The target is small nuclear ribonucleoprotein Sm D2: MSLLNKPKSEMTPEELQKREEEEFNTGPLSVLTQSIKNNTQVLINCRNNKKLLGRVKAFDRHCNMVLENVKEIWTEVPKSGKGKKKSKPVNKDRYISKMFLRGNSVIVVLRNPLIAGK

The starting design is a 70-residue, three-helix minibinder: PSLAELWEEMVEAVQLFGRDDREFLERYRIVRRGFEELKRTASPADRRDIEAYIAFLDEMAREAREALAQ

The predicted pose of the binder on its target:
């Protein structure tokens, strides 16, 4: 029986640390753990209409992340003045050497299949 | 090509988005076809990953096509 089934209020400090390790290795955040271990890239969709390609250097249980070597990608639609149809979209990107990403901005993280040995 | 090889090709194509959308679309078509072919024989877990990769690329392709349209 894993520590994930035990109330935290009943845990020793050692059990709490082991529970966190189990959670990061087997839970929904395991993709980030694997990215760090293998120094692999991930693709991330964010709520602010941006996509990120980068390497995860650190994360926490709230999915806050430190990313490195990031290509940030987004699309802008220039406004053409009052009441007019939207202009043609413009696709943009930038390089960010290191950034902090808040977990509440993350929609989905696409894992690198190399981590799974495929 | 393997799933890992297609992932690397996808990442290379993504590097072109916003810089050369026409070349991005050319690479996108090749990579997408590869993912579709691999999906036919993939495990259920791999199929889910492949579908997510295709969806990610398809969204970018729609944006690239709109950016190139007159």
């Amino acid at each position: 029986m894993s520590l994930l089934n035990k109330p935290k209020s009943e845990m020793t400090p050692e059990e709490l640390q082991k529970r966190e390790e189990e959670e990061f290795n087997t839970g929904p955040l395991s993709v980030l753990t694997q990215s760090i271990k293998n120094n692999t890239q991930v693709l991330i969709n964010c709520r602010n209409n941006k996509k990120l390609l980068g390497r995860v250097k650190a994360f926490d249980r709230h999915c806050n992340m430190v990313l490195e070597n990031v290509k940030e990608i987004w699309t802008e639609v220039p406004k053409s003045g009052k009441g007019k149809k939207k202009s043609k979209p413009v696709n943009k990107d930038r390089y960010i050497s290191k950034m902090f990403l808040r977990g509440n901005s993350v929609i989905v993280v696409l894992r690198n299949p190399l981590i799974a040995g495929k | 090509p393997s799933l890992a090889e297609l992932w690397e090709e996808m990442v290379e194509a993504v590097q072109l988005f916003g810089r050369d959308d026409r070349e991005f679309l050319e690479r996108y078509r090749i990579v997408r076809r590869g993912f579709e072919e691999l999906k036919r024989t993939a495990s259920p877990a791999d199929r889910r990953d492949i579908e997510a990769y295709i969806a990610f690329l398809d969204e970018m392709a729609r944006e690239a096509r709109e950016a190139l349209a007159q």

The site spans the target's strands and adjoining loops. Target residues V42, L43, L53, I73, L110 and P113 offer nonpolar surface, while K51, K71, K88, D93 and R111 supply charges. The starting binder engages this site mainly through helices 1 and 3. All structures and binding outcomes described here are computed predictions, not measurements.

Each variant is made from the incumbent, the best design so far, and compared with it.

## Variant 1: E59L

Binder E59, in helix 3, lies against target K51 and forms a salt bridge with it. With E59L, predicted binding is essentially unchanged, and the starting design remains the incumbent. Leucine still touches K51, while binder E63 picks up a salt bridge to that lysine, which may compensate for the one removed.

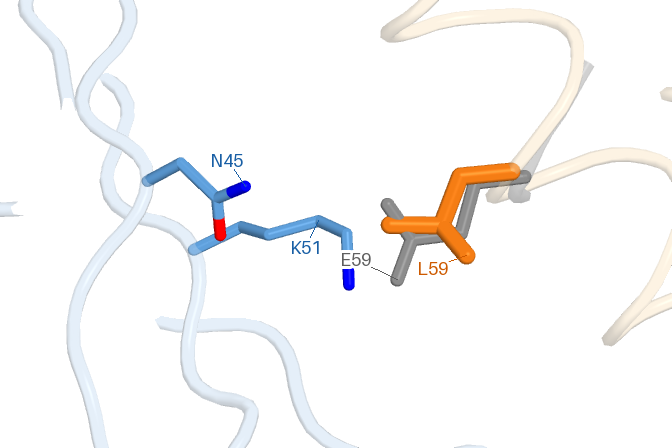
E59L beside target N45 and K51, with the old side chain in gray, the new one in orange and target residues in blue. Here and below, any dashes link polar atoms that lie close in one sampled model; a bond that most other predictions lack is treated as absent in the text.

## Variant 2: Q15E

In helix 1, binder Q15 makes a backbone hydrogen bond to target K71. Q15E improves predicted binding and is carried forward. Glutamate keeps that bond and adds contact with target L53, while binder A67 gains a backbone hydrogen bond to target K88. These additions, or a negative charge near K71, may account for the gain.

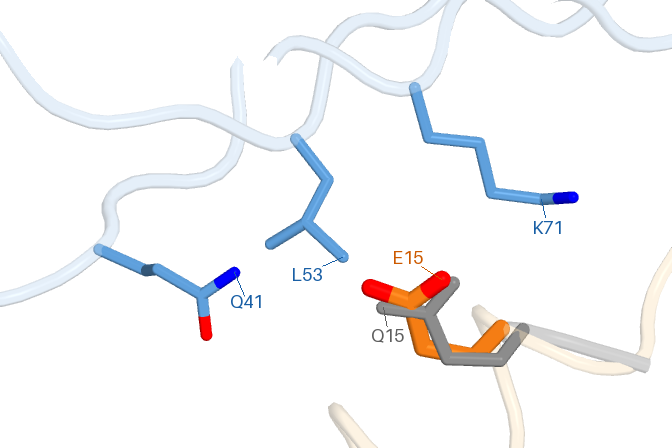
Q15E with target Q41, L53 and K71.

## Variant 3: F56M

Binder F56, in helix 3, rests against target L43, N45, K51 and L110. The F56M variant scores far below the incumbent. It cannot be placed reliably on the target, suggesting that a flexible hydrophobic chain is no substitute for the flat, rigid ring.

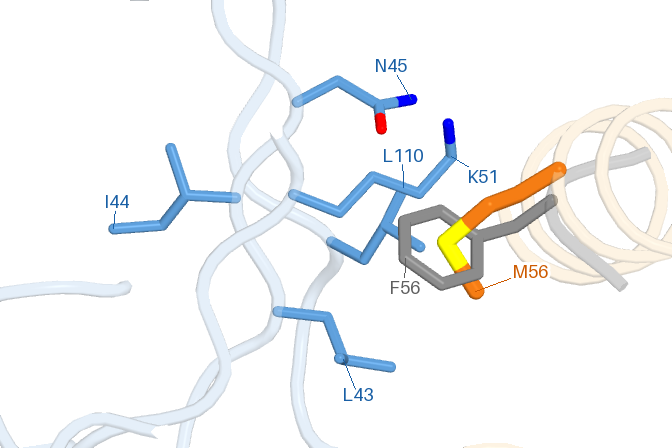
F56M with target L43, I44, N45, K51 and L110.

## Variant 4: F56D

F56D puts aspartate in place of the same ring, which touches target L43, N45, K51 and L110. Predicted binding is greatly reduced, and again no dependable binding mode emerges. Any attraction to K51 is probably outweighed by lost packing and the cost of placing a charge beside leucines.

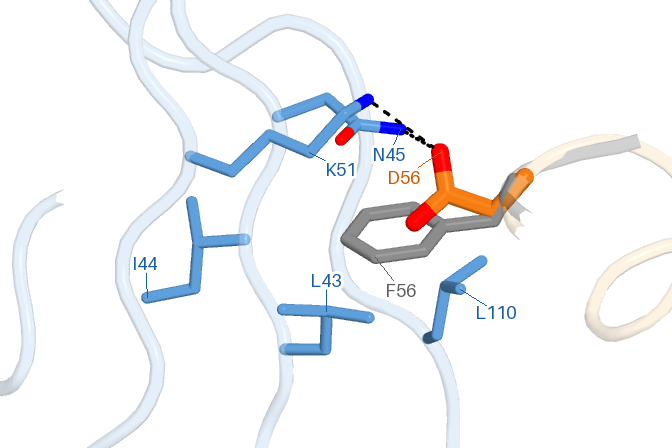
F56D with target L43, I44, N45, K51 and L110.

## Variant 5: E59L

E59L is now made in the design carrying Q15E, where binder E59 still forms its salt bridge with target K51. This time the variant is a much poorer predicted binder. Leucine touches K51 as before, but binder E63 gains no replacement bridge. Leaving the lysine without a polar partner may explain the difference from variant 1.

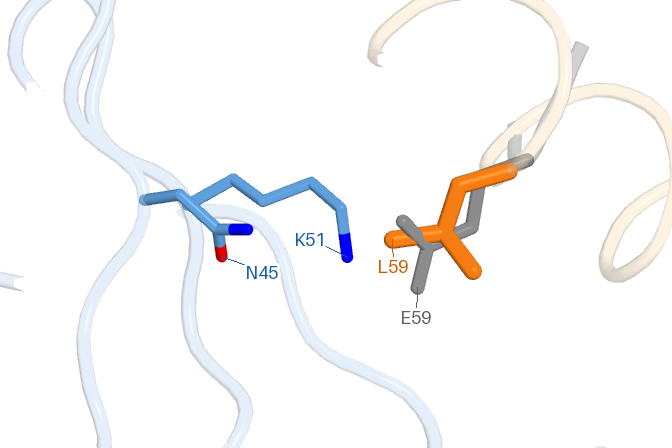
E59L with target N45 and K51.

## Variant 6: A67Y

Near the end of helix 3, binder A67 makes a backbone hydrogen bond to target K88. A67Y sharply reduces predicted binding. Tyrosine and binder Q70 both lean on K88, but the hydrogen bond is gone. The bulky ring may disturb how the helix end meets this target loop.

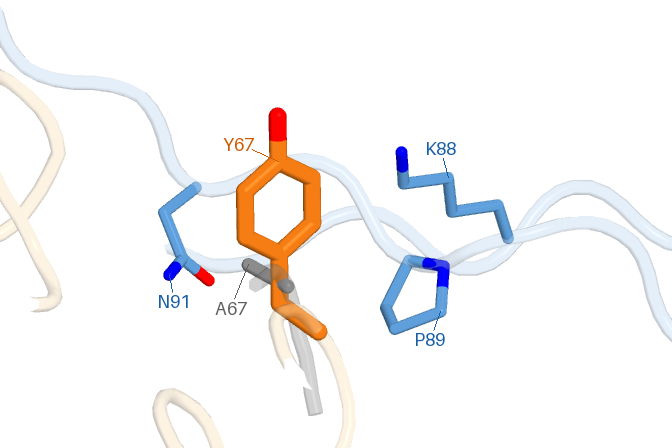
A67Y with target K88, P89 and N91.

## Variant 7: L68E

Binder L68, also in helix 3, only grazes target K88. L68E scores about level with the incumbent and is not kept. Glutamate has equally little contact with the lysine, so the opposite charges apparently engage too loosely to matter.

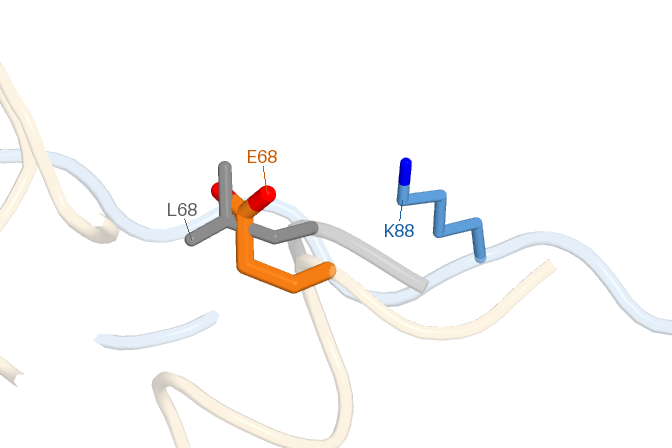
L68E with target K88.

## Variant 8: Y53N

Binder Y53, in helix 3, sits against target L110 and hydrogen-bonds to the backbone of target R111. The Y53N variant is a poorer predicted binder. Asparagine scarcely reaches L110 and loses the bond. Although polar, it is probably too short to fill either of tyrosine's roles.

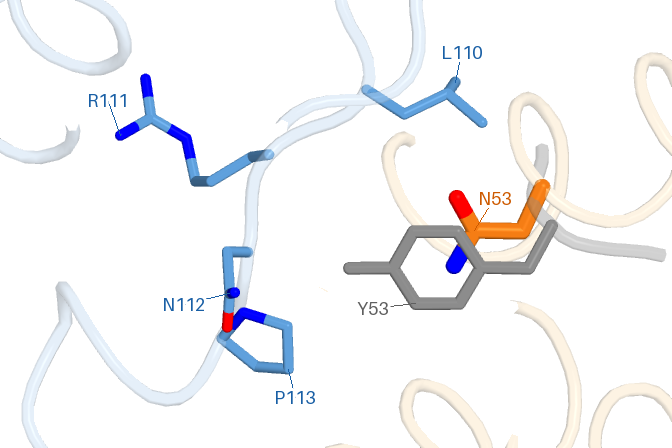
Y53N with target L110, R111, N112 and P113.

## Variant 9: F56W

F56W enlarges the binder ring that meets target L43, N45, K51 and L110. The variant scores far below the incumbent. Tryptophan retains contact with L43, K51 and L110 and hydrogen-bonds to N45, so the contacts alone do not explain the loss. Together with F56M and F56D, this suggests a site closely matched to phenylalanine's size and shape.

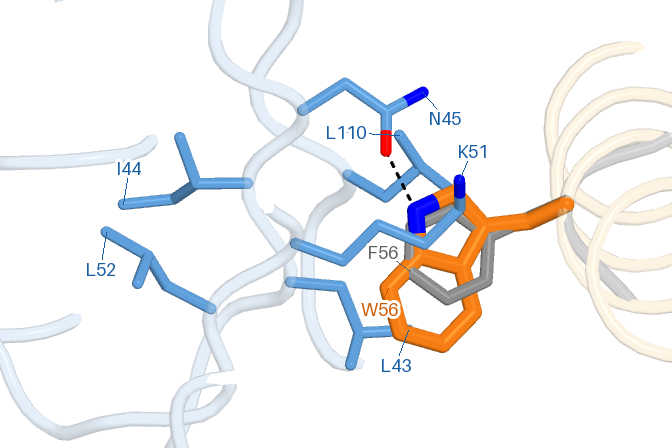
F56W with target L43, I44, N45, K51, L52 and L110.

## Variant 10: A67L

A67L replaces the binder alanine whose backbone bonds to target K88. Predicted binding is reduced. Leucine reaches target V90 and binder Q70 meets K88, but the hydrogen bond disappears, as it does with tyrosine. Both results point to a preference for a small side chain here.

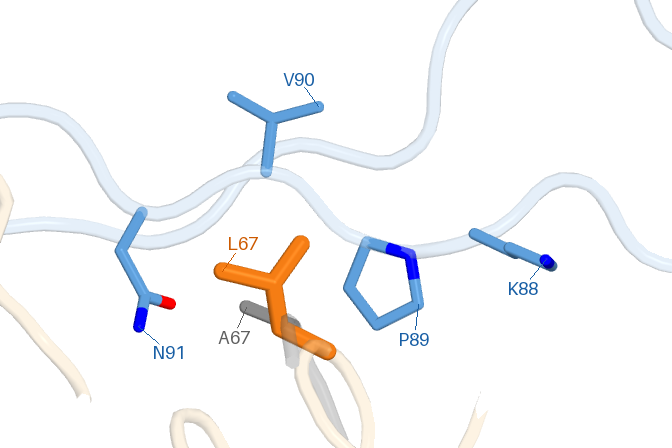
A67L with target K88, P89, V90 and N91.

## Variant 11: E59S

E59S shortens and neutralizes the binder side chain that forms a salt bridge with target K51. Predicted binding is about the same, and the incumbent stands. Serine hydrogen-bonds to K51. Across the edits at this position, the lysine seems to need a polar partner, though not necessarily a charged one.

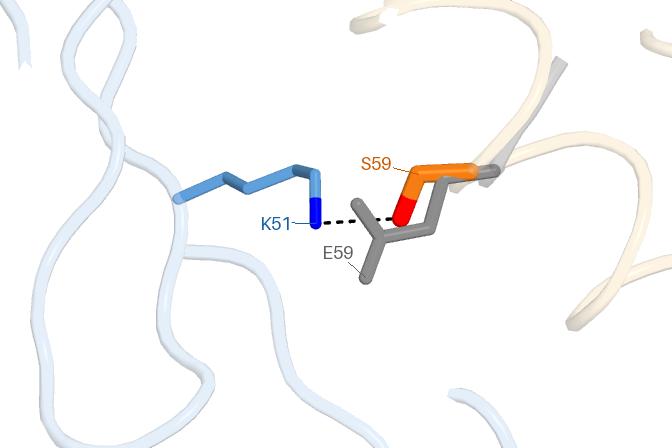
E59S with target K51.

## Variant 12: D21P

At the start of helix 2, binder D21 hydrogen-bonds to target N91. D21P scores on a par with the incumbent and is not adopted. Proline hardly contacts N91. Binder E15 also loses its backbone bond to target K71, and binder R19 its packing and salt bridge with target D93, while binder Q70 gains contact with target K88. The lost interactions may contribute little, or the new contact may offset them.

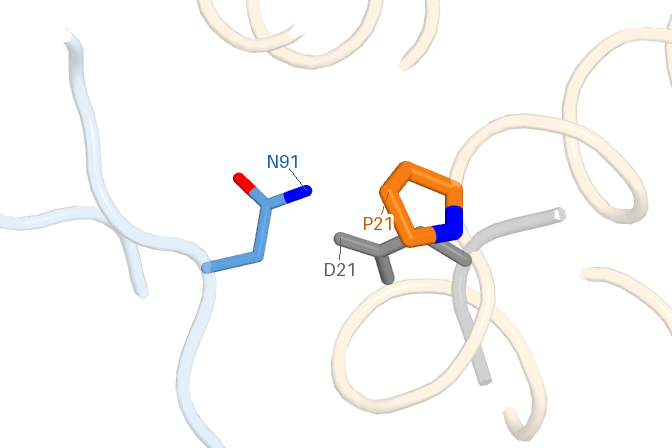
D21P with target N91.

## Variant 13: G18Y

Binder G18, in helix 1, makes only glancing contact with target N91 and D93. G18Y gives a far poorer predicted binder, with no trustworthy placement on the target. Glycine probably lets the helix approach the target strand closely, leaving no room for an aromatic ring.

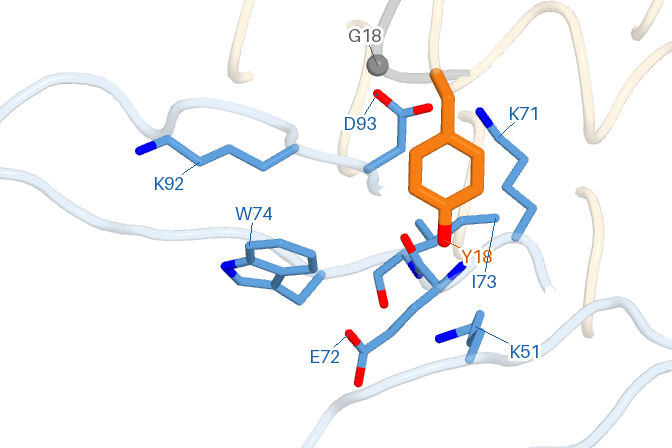
G18Y laid onto the earlier design's pose, with target residues including K71, I73, K92 and D93.

## Variant 14: D20S

Binder D20 lies in the loop between helices 1 and 2 and has no persistent contact with the target. The D20S variant scores above the incumbent and replaces it. Serine makes no lasting contact either, so interface contacts do not explain the gain. An effect on loop conformation or local charge is possible.

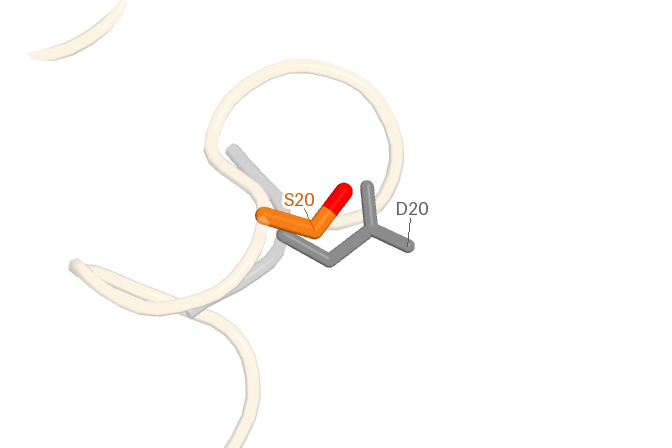
D20S, with no target residue close enough to be drawn.

## Variant 15: D21H

In the incumbent, now carrying Q15E and D20S, binder D21 touches and hydrogen-bonds to target N91. Predicted binding is improved by D21H, and the edit is retained. Histidine lies against both T75 and N91 of the target and hydrogen-bonds to each. Spanning these residues, which neither aspartate nor proline does, plausibly helps.

Other contacts shift too. Binder V14 meets target L43, binder F17 trades packing against N91 for a backbone hydrogen bond, and binder E63 gains a salt bridge to target K51. Binder E59 no longer rests against K51, and binder E15 loses its backbone bond to target K71.

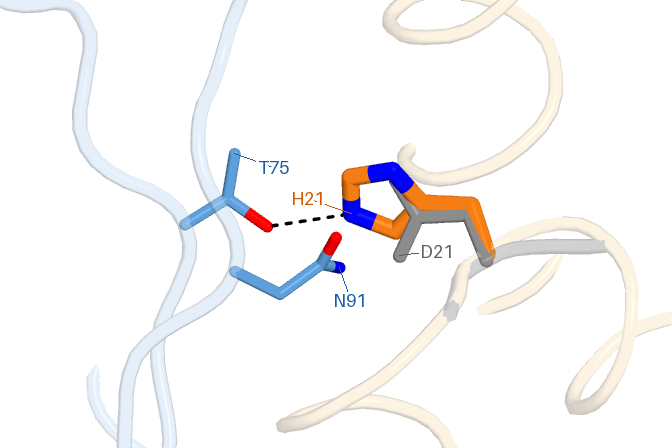
D21H with target T75 and N91, the old binder laid onto the new pose.

## Variant 16: E15L

Binder E15 now lies against target K71 and forms a salt bridge with it. E15L leaves predicted binding essentially unchanged, so glutamate stays. Leucine preserves the contact without the charge, suggesting that packing can stand in for the salt bridge in this design.

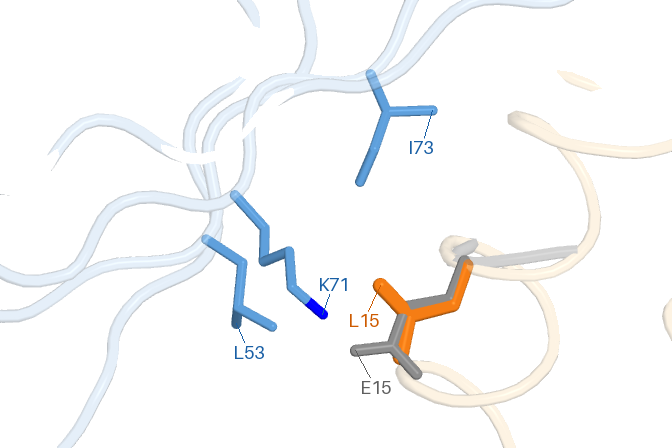
E15L with target L53, K71 and I73.

## The final design and the target's preferences

The best design carries Q15E, D20S and D21H and is a far better predicted binder than the start, with a confidently modelled interface.

Its sequence is: PSLAELWEEMVEAVELFGRSHREFLERYRIVRRGFEELKRTASPADRRDIEAYIAFLDEMAREAREALAQ

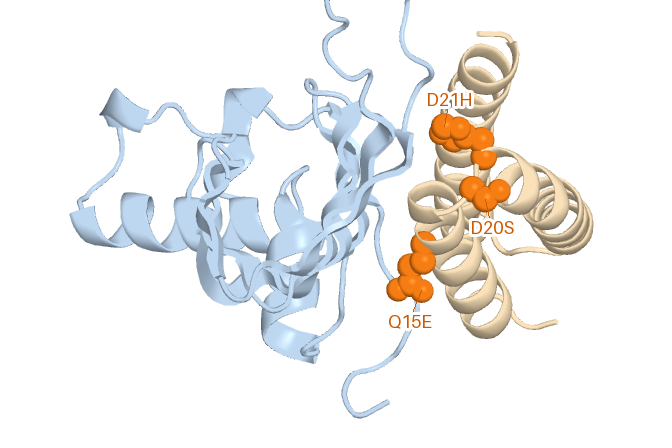
The whole final complex, with the target in pale blue, the binder in pale orange and side chains that differ from the start as orange spheres.

The predictions favor an aromatic core over the target's L43 and L110. Binder position 56 is best as phenylalanine, with methionine, aspartate and tryptophan all strongly disfavored. Position 53 suits tyrosine, which combines packing with a hydrogen bond to the backbone of target R111. Binder W7 covers target V42, L43 and L110 through P113, with nonpolar support from binder L3, A4, V11, V14 and F17, although no variant tests these positions.

Around that core, the predictions favor histidine at binder position 21 to span target T75 and N91, serine at loop position 20, and a polar partner for target K51 from binder position 59 or 63. Position 15 prefers glutamate to glutamine, and accepts leucine against target K71 in the final design. Added bulk is best avoided where the binder's backbone approaches the target: at G18, which ends up in a backbone-to-backbone hydrogen bond with target K92, and at A67, beside target K88 and P89.